Q: The target is a ribosomal protein N-acetylase, an acetyltransferase from Gammaproteobacteria: MTADWTKVAVADHFMIQTSRLLIRPLTTQDQQLYLDLYTSTAVMAFIGPPLQLEKAKNSFQIALRLNAKVPFKRLFLAICRDNQPIGLCAINQWSAQLATVEVGLMLLPAWQGQGYGTEAKLALSQKVQQLFSGGQVWTQTNPNNKAAVQSNITAGYQADPIQSGIFWFKPD

The starting minibinder is: MDEELSARERVLFSILYFRGIDDLEAILALYKAFKEEFAEDDDEELSDEEIRRRVELLHRRLKAYKRAAEQ

In silico complex, binder last:
Amino acid sequence: MTADWTKVAVADHFMIQTSRLLIRPLTTQDQQLYLDLYTSTAVMAFIGPPLQLEKAKNSFQIALRLNAKVPFKRLFLAICRDNQPIGLCAINQWSAQLATVEVGLMLLPAWQGQGYGTEAKLALSQKVQQLFSGGQVWTQTNPNNKAAVQSNITAGYQADPIQSGIFWFKPD
Amino acid sequence: MDEELSARERVLFSILYFRGIDDLEAILALYKAFKEEFAEDDDEELSDEEIRRRVELLHRRLKAYKRAAEQ
Repeated sequence: MTADWTKVAVADHFMIQTSRLLIRPLTTQDQQLYLDLYTSTAVMAFIGPPLQLEKAKNSFQIALRLNAKVPFKRLFLAICRDNQPIGLCAINQWSAQLATVEVGLMLLPAWQGQGYGTEAKLALSQKVQQLFSGGQVWTQTNPNNKAAVQSNITAGYQADPIQSGIFWFKPD
Repeated sequence: MDEELSARERVLFSILYFRGIDDLEAILALYKAFKEEFAEDDDEELSDEEIRRRVELLHRRLKAYKRAAEQ
């Protein structure tokens, strides 16, 4: 029996409180966070070339429009500590037919290495698994990004036994 | 074949392998489901001919992998 995922793919369902973090849909006030992430060489080191500023601004506007879709196909969420945006996480895609949901995460450099990425990743992955019933949650991580790979493992992900850089959320 | 699979094609490969899906028509249907999920993020679209070529590549590699794994 396949759940109707179009009914759960709504941005308002993704307000997540952890012990230290609030994860919430992007708002227009998150532009500087988005620009800081996507124009940073350090943040983008294992993803691709940093975006030029004007392209990053356009990308932010597109992200806001994607969040507003009902159902969404992609969702962009701010990760906040004490009302300070420190990063972004996302649902990059979902497929009810394949029963899969891809998640991703980026943190500003100053907030890396303190367990925030692991905490946010676990919380988002659990929420996605709860809402997208029967779905397998996965993430793509450059295998050379050793910190992110270890964070995946700590958050309950396991490496795909066939395909390098693919990790599946398998708590317990 | 020396063509690289995209990240999403690699995920599909693992799903096909572990669920035992090796029928060409079933693979085509699943590939099209993935393609529709990406269409709004890119201007580039694949023709039906290119989609079939990618599906045949996946099918061929899946069969080769299954054969090697059974040795």

All structures and effects on binding here are computed predictions, not measurements.

The first trial substitutes binder Arg8 to Ser, Phe13 to Thr and Leu30 to His. How should it rank against the starting design, our initial template?

A: About level, by prediction, so the template stays. Ser8 keeps the hydrogen bond to target Gln93 but not the packing. Thr13 leaves target Ile162, and His30 only grazes Gln97, where leucine rested on Gln97 and Leu98. New contacts from binder Tyr65 to target Gln163 may compensate.

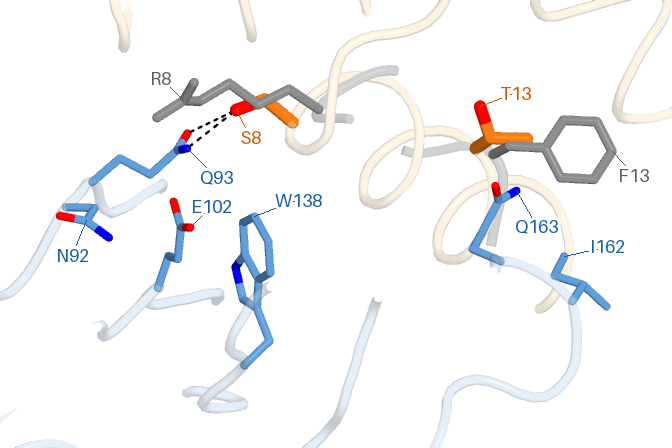
Arg8 to Ser and Phe13 to Thr near target Gln93, Ile162 and Gln163, with old side chains gray, new ones orange and target residues blue. Throughout, dashed lines are the polar contacts of just the one model drawn; the discussion ignores those that don't recur across predictions.

Q: How does Arg8 to Thr with Val11 to Thr stack up against the template?

A: Far behind in predicted binding, with no reliable pose. Val11, in the first helix, sits against target Trp138, Ile166 and Trp168. Threonine has a similar shape but brings a hydroxyl to that greasy patch, a plausible cost, though the change at position 8 could also contribute.

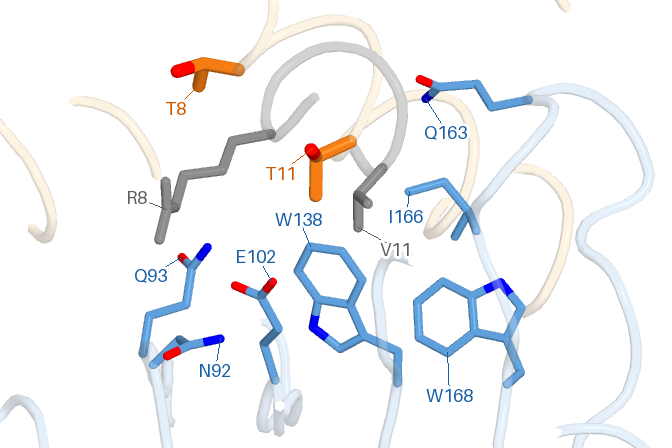
Arg8 to Thr and Val11 to Thr near target Gln93, Trp138, Ile166 and Trp168.

Q: Is Ser14 to Thr better, worse or equivalent?

A: Far better, as predicted, and it becomes the template. Threonine keeps serine's hydrogen bond to target Asp160 and also packs against it, probably thanks to the extra methyl group. Binder Ala7 and Arg8 settle onto target Trp138, although Arg19 loses its hydrogen bond to target Gln136.

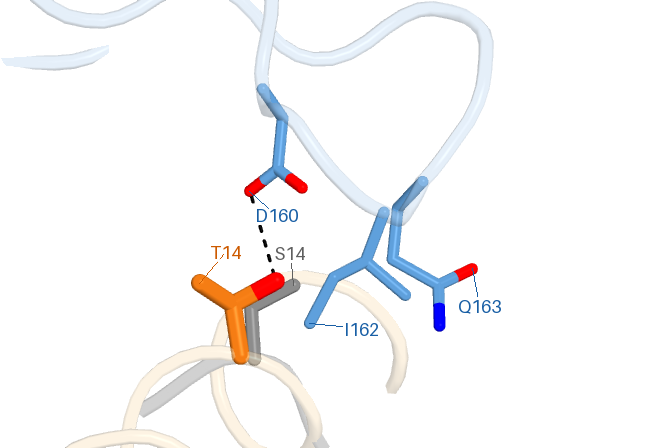
Ser14 to Thr beside target Asp160.

Q: Where does Ala7 to Ser stand?

A: Behind the template in predicted binding. Alanine packs against target Trp138 and Gln140. Serine keeps the tryptophan contact but hydrogen-bonds to Gln140 instead, which may not repay the cost of taking a hydroxyl out of water.

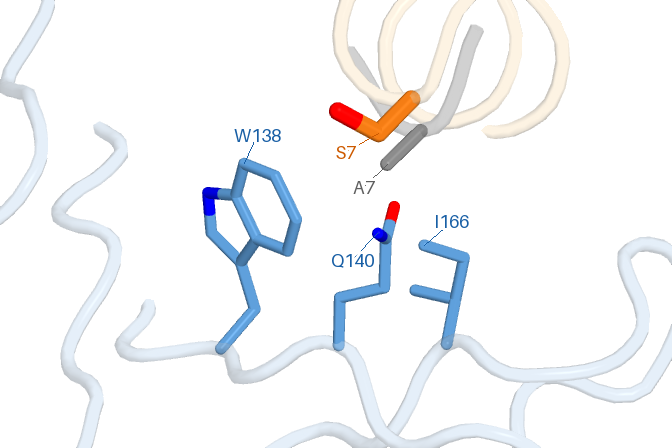
Ala7 to Ser beside target Trp138 and Gln140.

Q: How should Arg10 to Gln, Phe13 to Tyr and Glu40 to Asp rank together?

A: Far below the template, with no trustworthy pose predicted. Arg10 lay against target Gln163 and Ile166, Phe13 against Ile162, and Glu40 formed a salt bridge with Arg74. Even these modest substitutions alter charge, polarity and reach, but their effects cannot be separated.

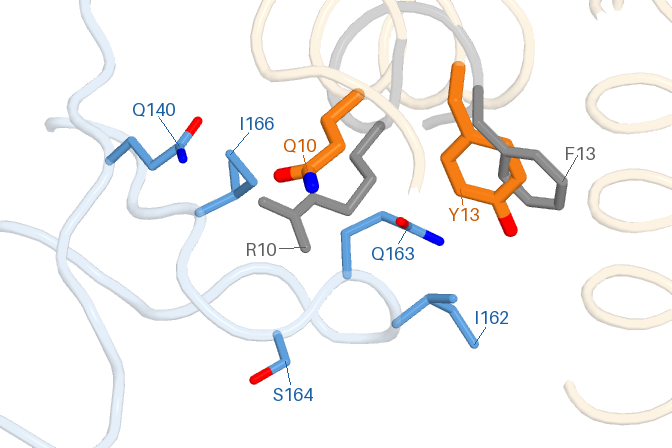
Arg10 to Gln and Phe13 to Tyr near target Ile162, Gln163 and Ile166.

Q: How does Leu30 to Ala stack up?

A: Far behind, and the prediction finds no dependable pose. Leu30, in the second helix, rests on target Leu98, which alanine is probably too short to reach. Histidine was tolerated here alongside other substitutions, so bulk may matter more than leucine itself, perhaps also for holding the binder's helices together.

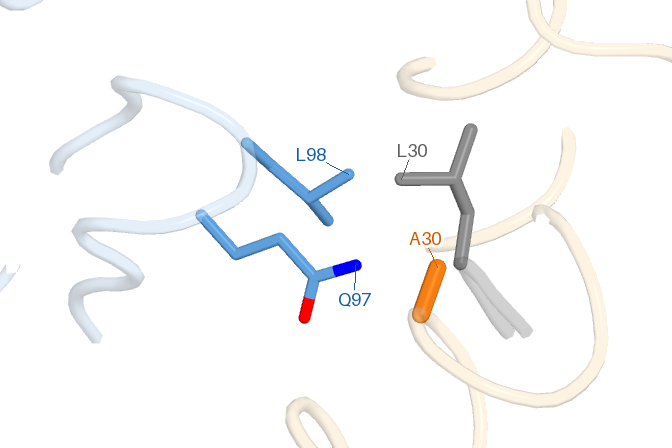
Leu30 to Ala near target Gln97 and Leu98.

Q: Is Thr14 to Trp better, worse or equivalent?

A: Predicted to be far worse, without a credible pose. Tryptophan removes the hydroxyl that bonded to target Asp160 and likely crowds a site suited to a small side chain.

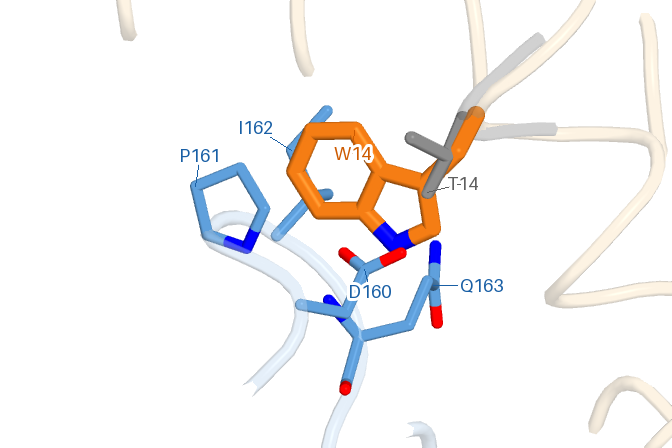
Thr14 to Trp, overlaid on the template's pose, near target Asp160, Pro161 and Ile162.

Q: Where does Tyr17 to Glu stand?

A: Far behind in the prediction, with the binder's placement uncertain. The tyrosine ring covers target Ile162. Glutamate offers that hydrophobic side chain a charge instead, and may also be repelled by nearby target Asp160.

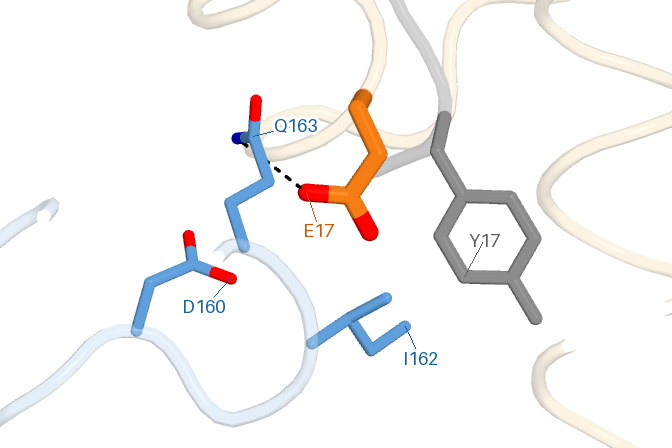
Tyr17 to Glu near target Asp160 and Ile162.

Q: How should Glu40 to Ala rank?

A: Level with the template in predicted binding, so it is not kept. Alanine still touches target Arg74 but cannot form the salt bridge, while binder Glu37 gains a hydrogen bond to the backbone of target Gln97. The bridge appears dispensable, as exposed ion pairs often are.

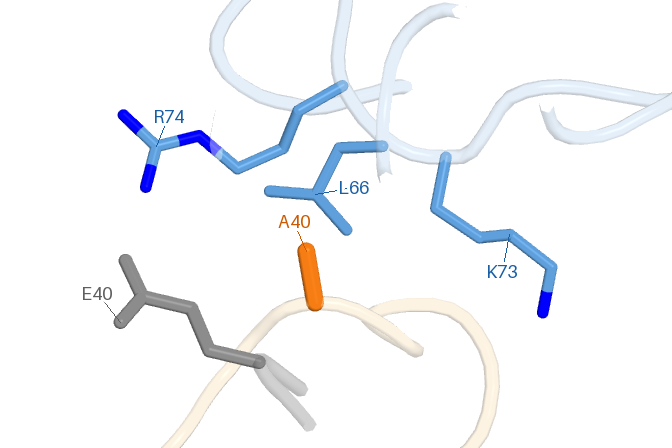
Glu40 to Ala beside target Arg74.

Q: How does Ala7 to Tyr with Asp42 to Val stack up?

A: Roughly level, by prediction, and the template stays. Tyr7 leaves target Trp138 but packs against Gln140, Gly165 and Ile166, while binder Ile15 loses target Trp168, so gains and losses may cancel. Position 42, in a loop, goes from brushing target Ile62 to no lasting contact.

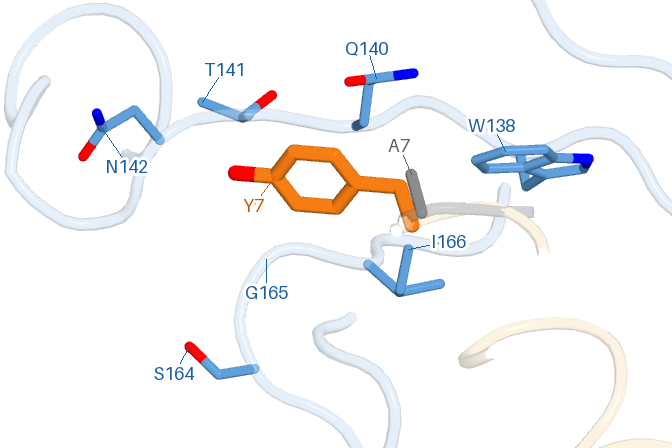
Ala7 to Tyr near target Trp138, Gln140, Gly165 and Ile166.

Q: Is Glu37 to Met better, worse or equivalent?

A: Far worse in predicted binding. Glutamate hydrogen-bonds to target Ser95 and the backbone of Ala96. Methionine lies against Trp94 and Ser95 but makes neither bond, and the binder's first helix loses contacts with target Glu102, Trp138 and Trp168. Those polar bonds probably help seat the whole binder.

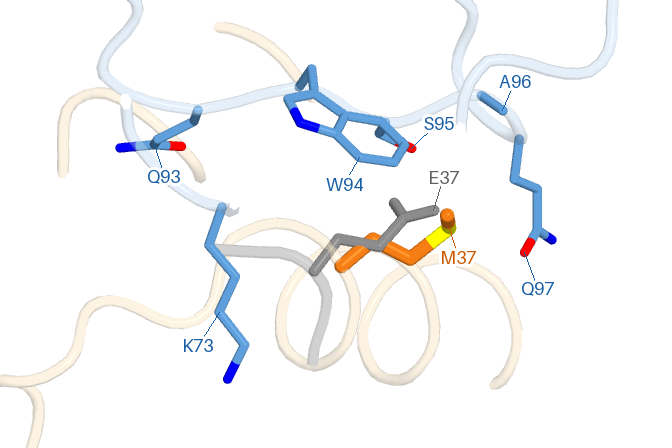
Glu37 to Met near target Trp94, Ser95 and Ala96.

Q: Where does Phe34 to Tyr with Asp41 to Tyr stand?

A: Ahead in predicted binding, and both enter the template. Tyr34 keeps phenylalanine's packing on target Ser95 and Leu98, though not on Gln93. Tyr41 trades a salt bridge with target Lys69 for packing against Leu66 and Lys73, and binder Glu37 gains a bond to target Gln97's backbone. These gains may outweigh contacts lost along the first helix, but neither substitution can be credited alone.

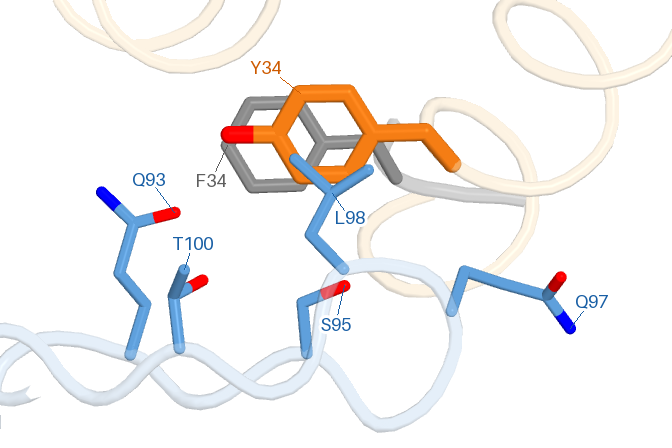
Phe34 to Tyr near target Gln93, Ser95 and Leu98.

Q: How should Arg19 to Val rank?

A: Far below the template, by prediction. Arginine reaches from the first helix to hydrogen-bond with the backbone of target Leu98. Valine makes no stable contact, presumably lacking both the length and the donor groups.

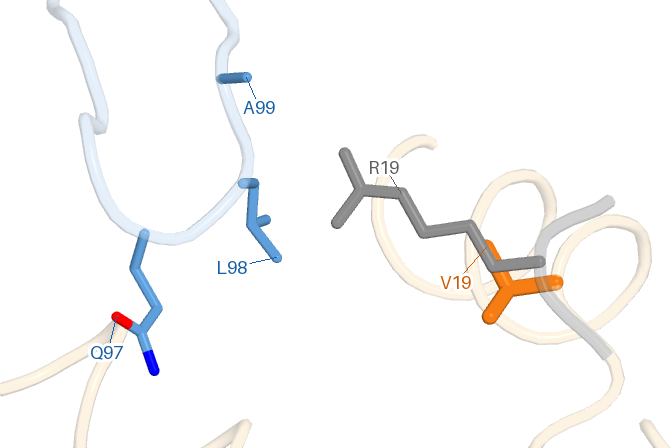
Arg19 to Val near target Leu98.

Q: How do Arg10 to Lys, Ile15 to Leu and Phe38 to Gln stack up together?

A: Ahead in predicted binding, and all are carried forward. Lys10 preserves arginine's contacts with target Gln163, Ile166 and the Ser164 backbone. Leu15 packs against target Leu98 and Trp168, which isoleucine only skimmed. Gln38 still packs on target Gln93 and adds hydrogen bonds to it and to the Trp94 backbone. Binder Arg8 also regains target Glu102 and Trp138. Closer packing and better polar pairing may both help, but their shares are unknown.

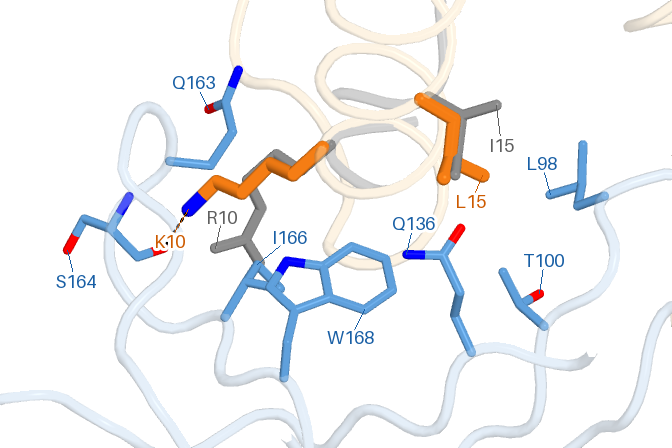
Arg10 to Lys and Ile15 to Leu near target Leu98, Gln163, Ile166 and Trp168.

Q: Is Arg19 to Asp better, worse or equivalent?

A: Worse, as predicted. In this template arginine bonds to target Gln136 as well as the Leu98 backbone, and aspartate holds neither. As with valine, a short side chain without donors seems unable to do the job.

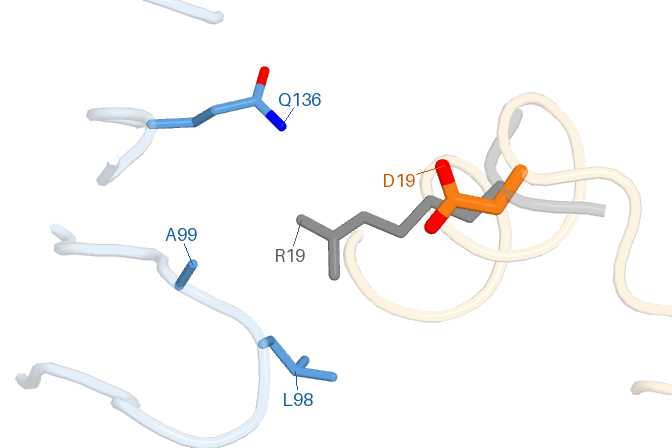
Arg19 to Asp near target Leu98 and Gln136.

Q: Where does Tyr41 to Trp stand?

A: Level in predicted binding, so tyrosine stays. Tyrosine packs against target Leu66, Lys69 and Lys73, whereas tryptophan keeps only Lys73. The contacts do not explain why that costs so little.

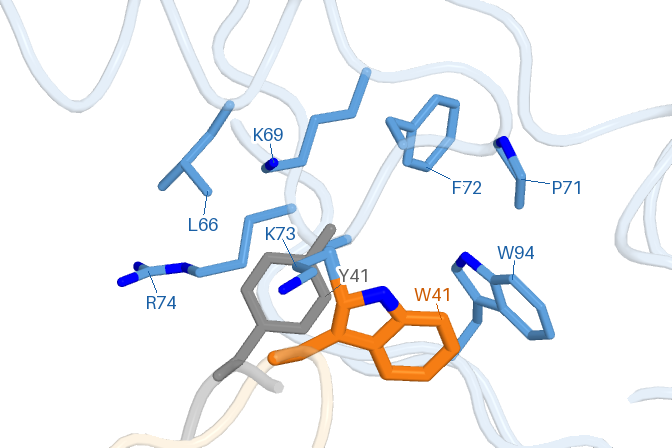
Tyr41 to Trp near target Leu66, Lys69 and Lys73.

Q: How should Val11 to Tyr with Leu30 to Gln rank?

A: Far below the template, with no convincing pose predicted. Tyrosine may overfill valine's place against target Trp138, Ile166 and Trp168, while glutamine puts a polar group beside target Leu98. Either or both could be responsible.

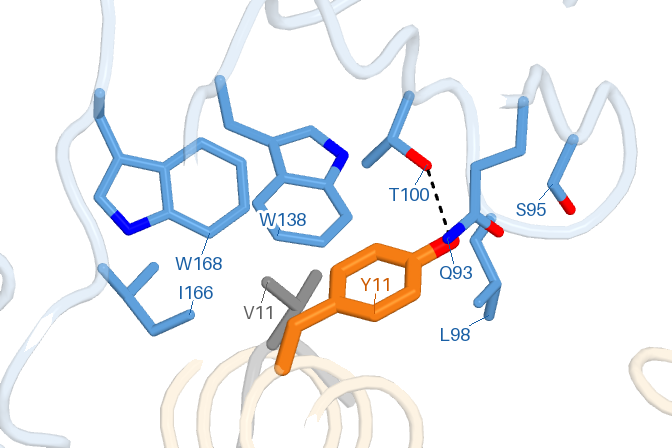
Val11 to Tyr near target Trp138, Ile166 and Trp168.

Q: Which design comes out best?

A: The one carrying Arg10 to Lys, Ser14 to Thr, Ile15 to Leu, Phe34 to Tyr, Phe38 to Gln and Asp41 to Tyr. It is predicted to bind far better than the start, with a confidently modelled interface.

Its sequence is: MDEELSAREKVLFTLLYFRGIDDLEAILALYKAYKEEQAEYDDEELSDEEIRRRVELLHRRLKAYKRAAEQ

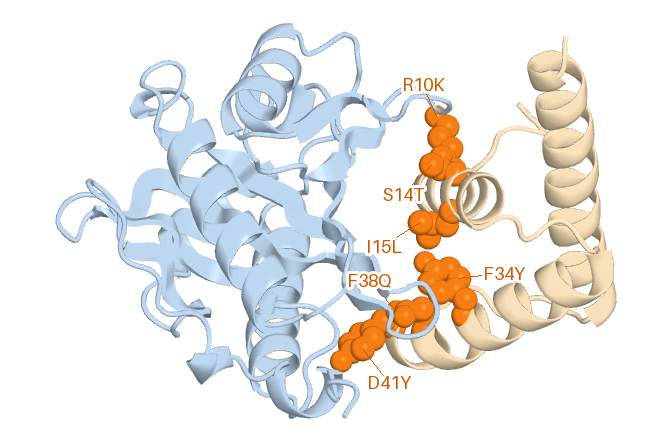
The final complex, with the target pale blue, the binder pale orange and side chains that differ from the start as orange spheres.

Q: What does this target want from a binder?

A: On the binder's first helix, the predictions favor threonine at 14 to bond with and pack on target Asp160, a ring at 17 over target Ile162, and arginine at 19 reaching the Leu98 backbone. Compact hydrophobic residues at 11 and 15 appear to suit the surface around target Trp168, though they were only varied in combination.

On the second helix, they favor a bulky residue such as leucine at 30 against target Leu98, and glutamate at 37 bonding to Ser95 and the neighboring backbone. Tyrosine at 34, glutamine at 38 and an aromatic at 41 fit too, with less individual evidence, while the salt bridge from 40 looks optional.

They disfavor serine at 7, a large ring at 14, an acid at 17, short side chains at 19 or 30, and trading the hydrogen bonds at 37 for hydrophobic contact.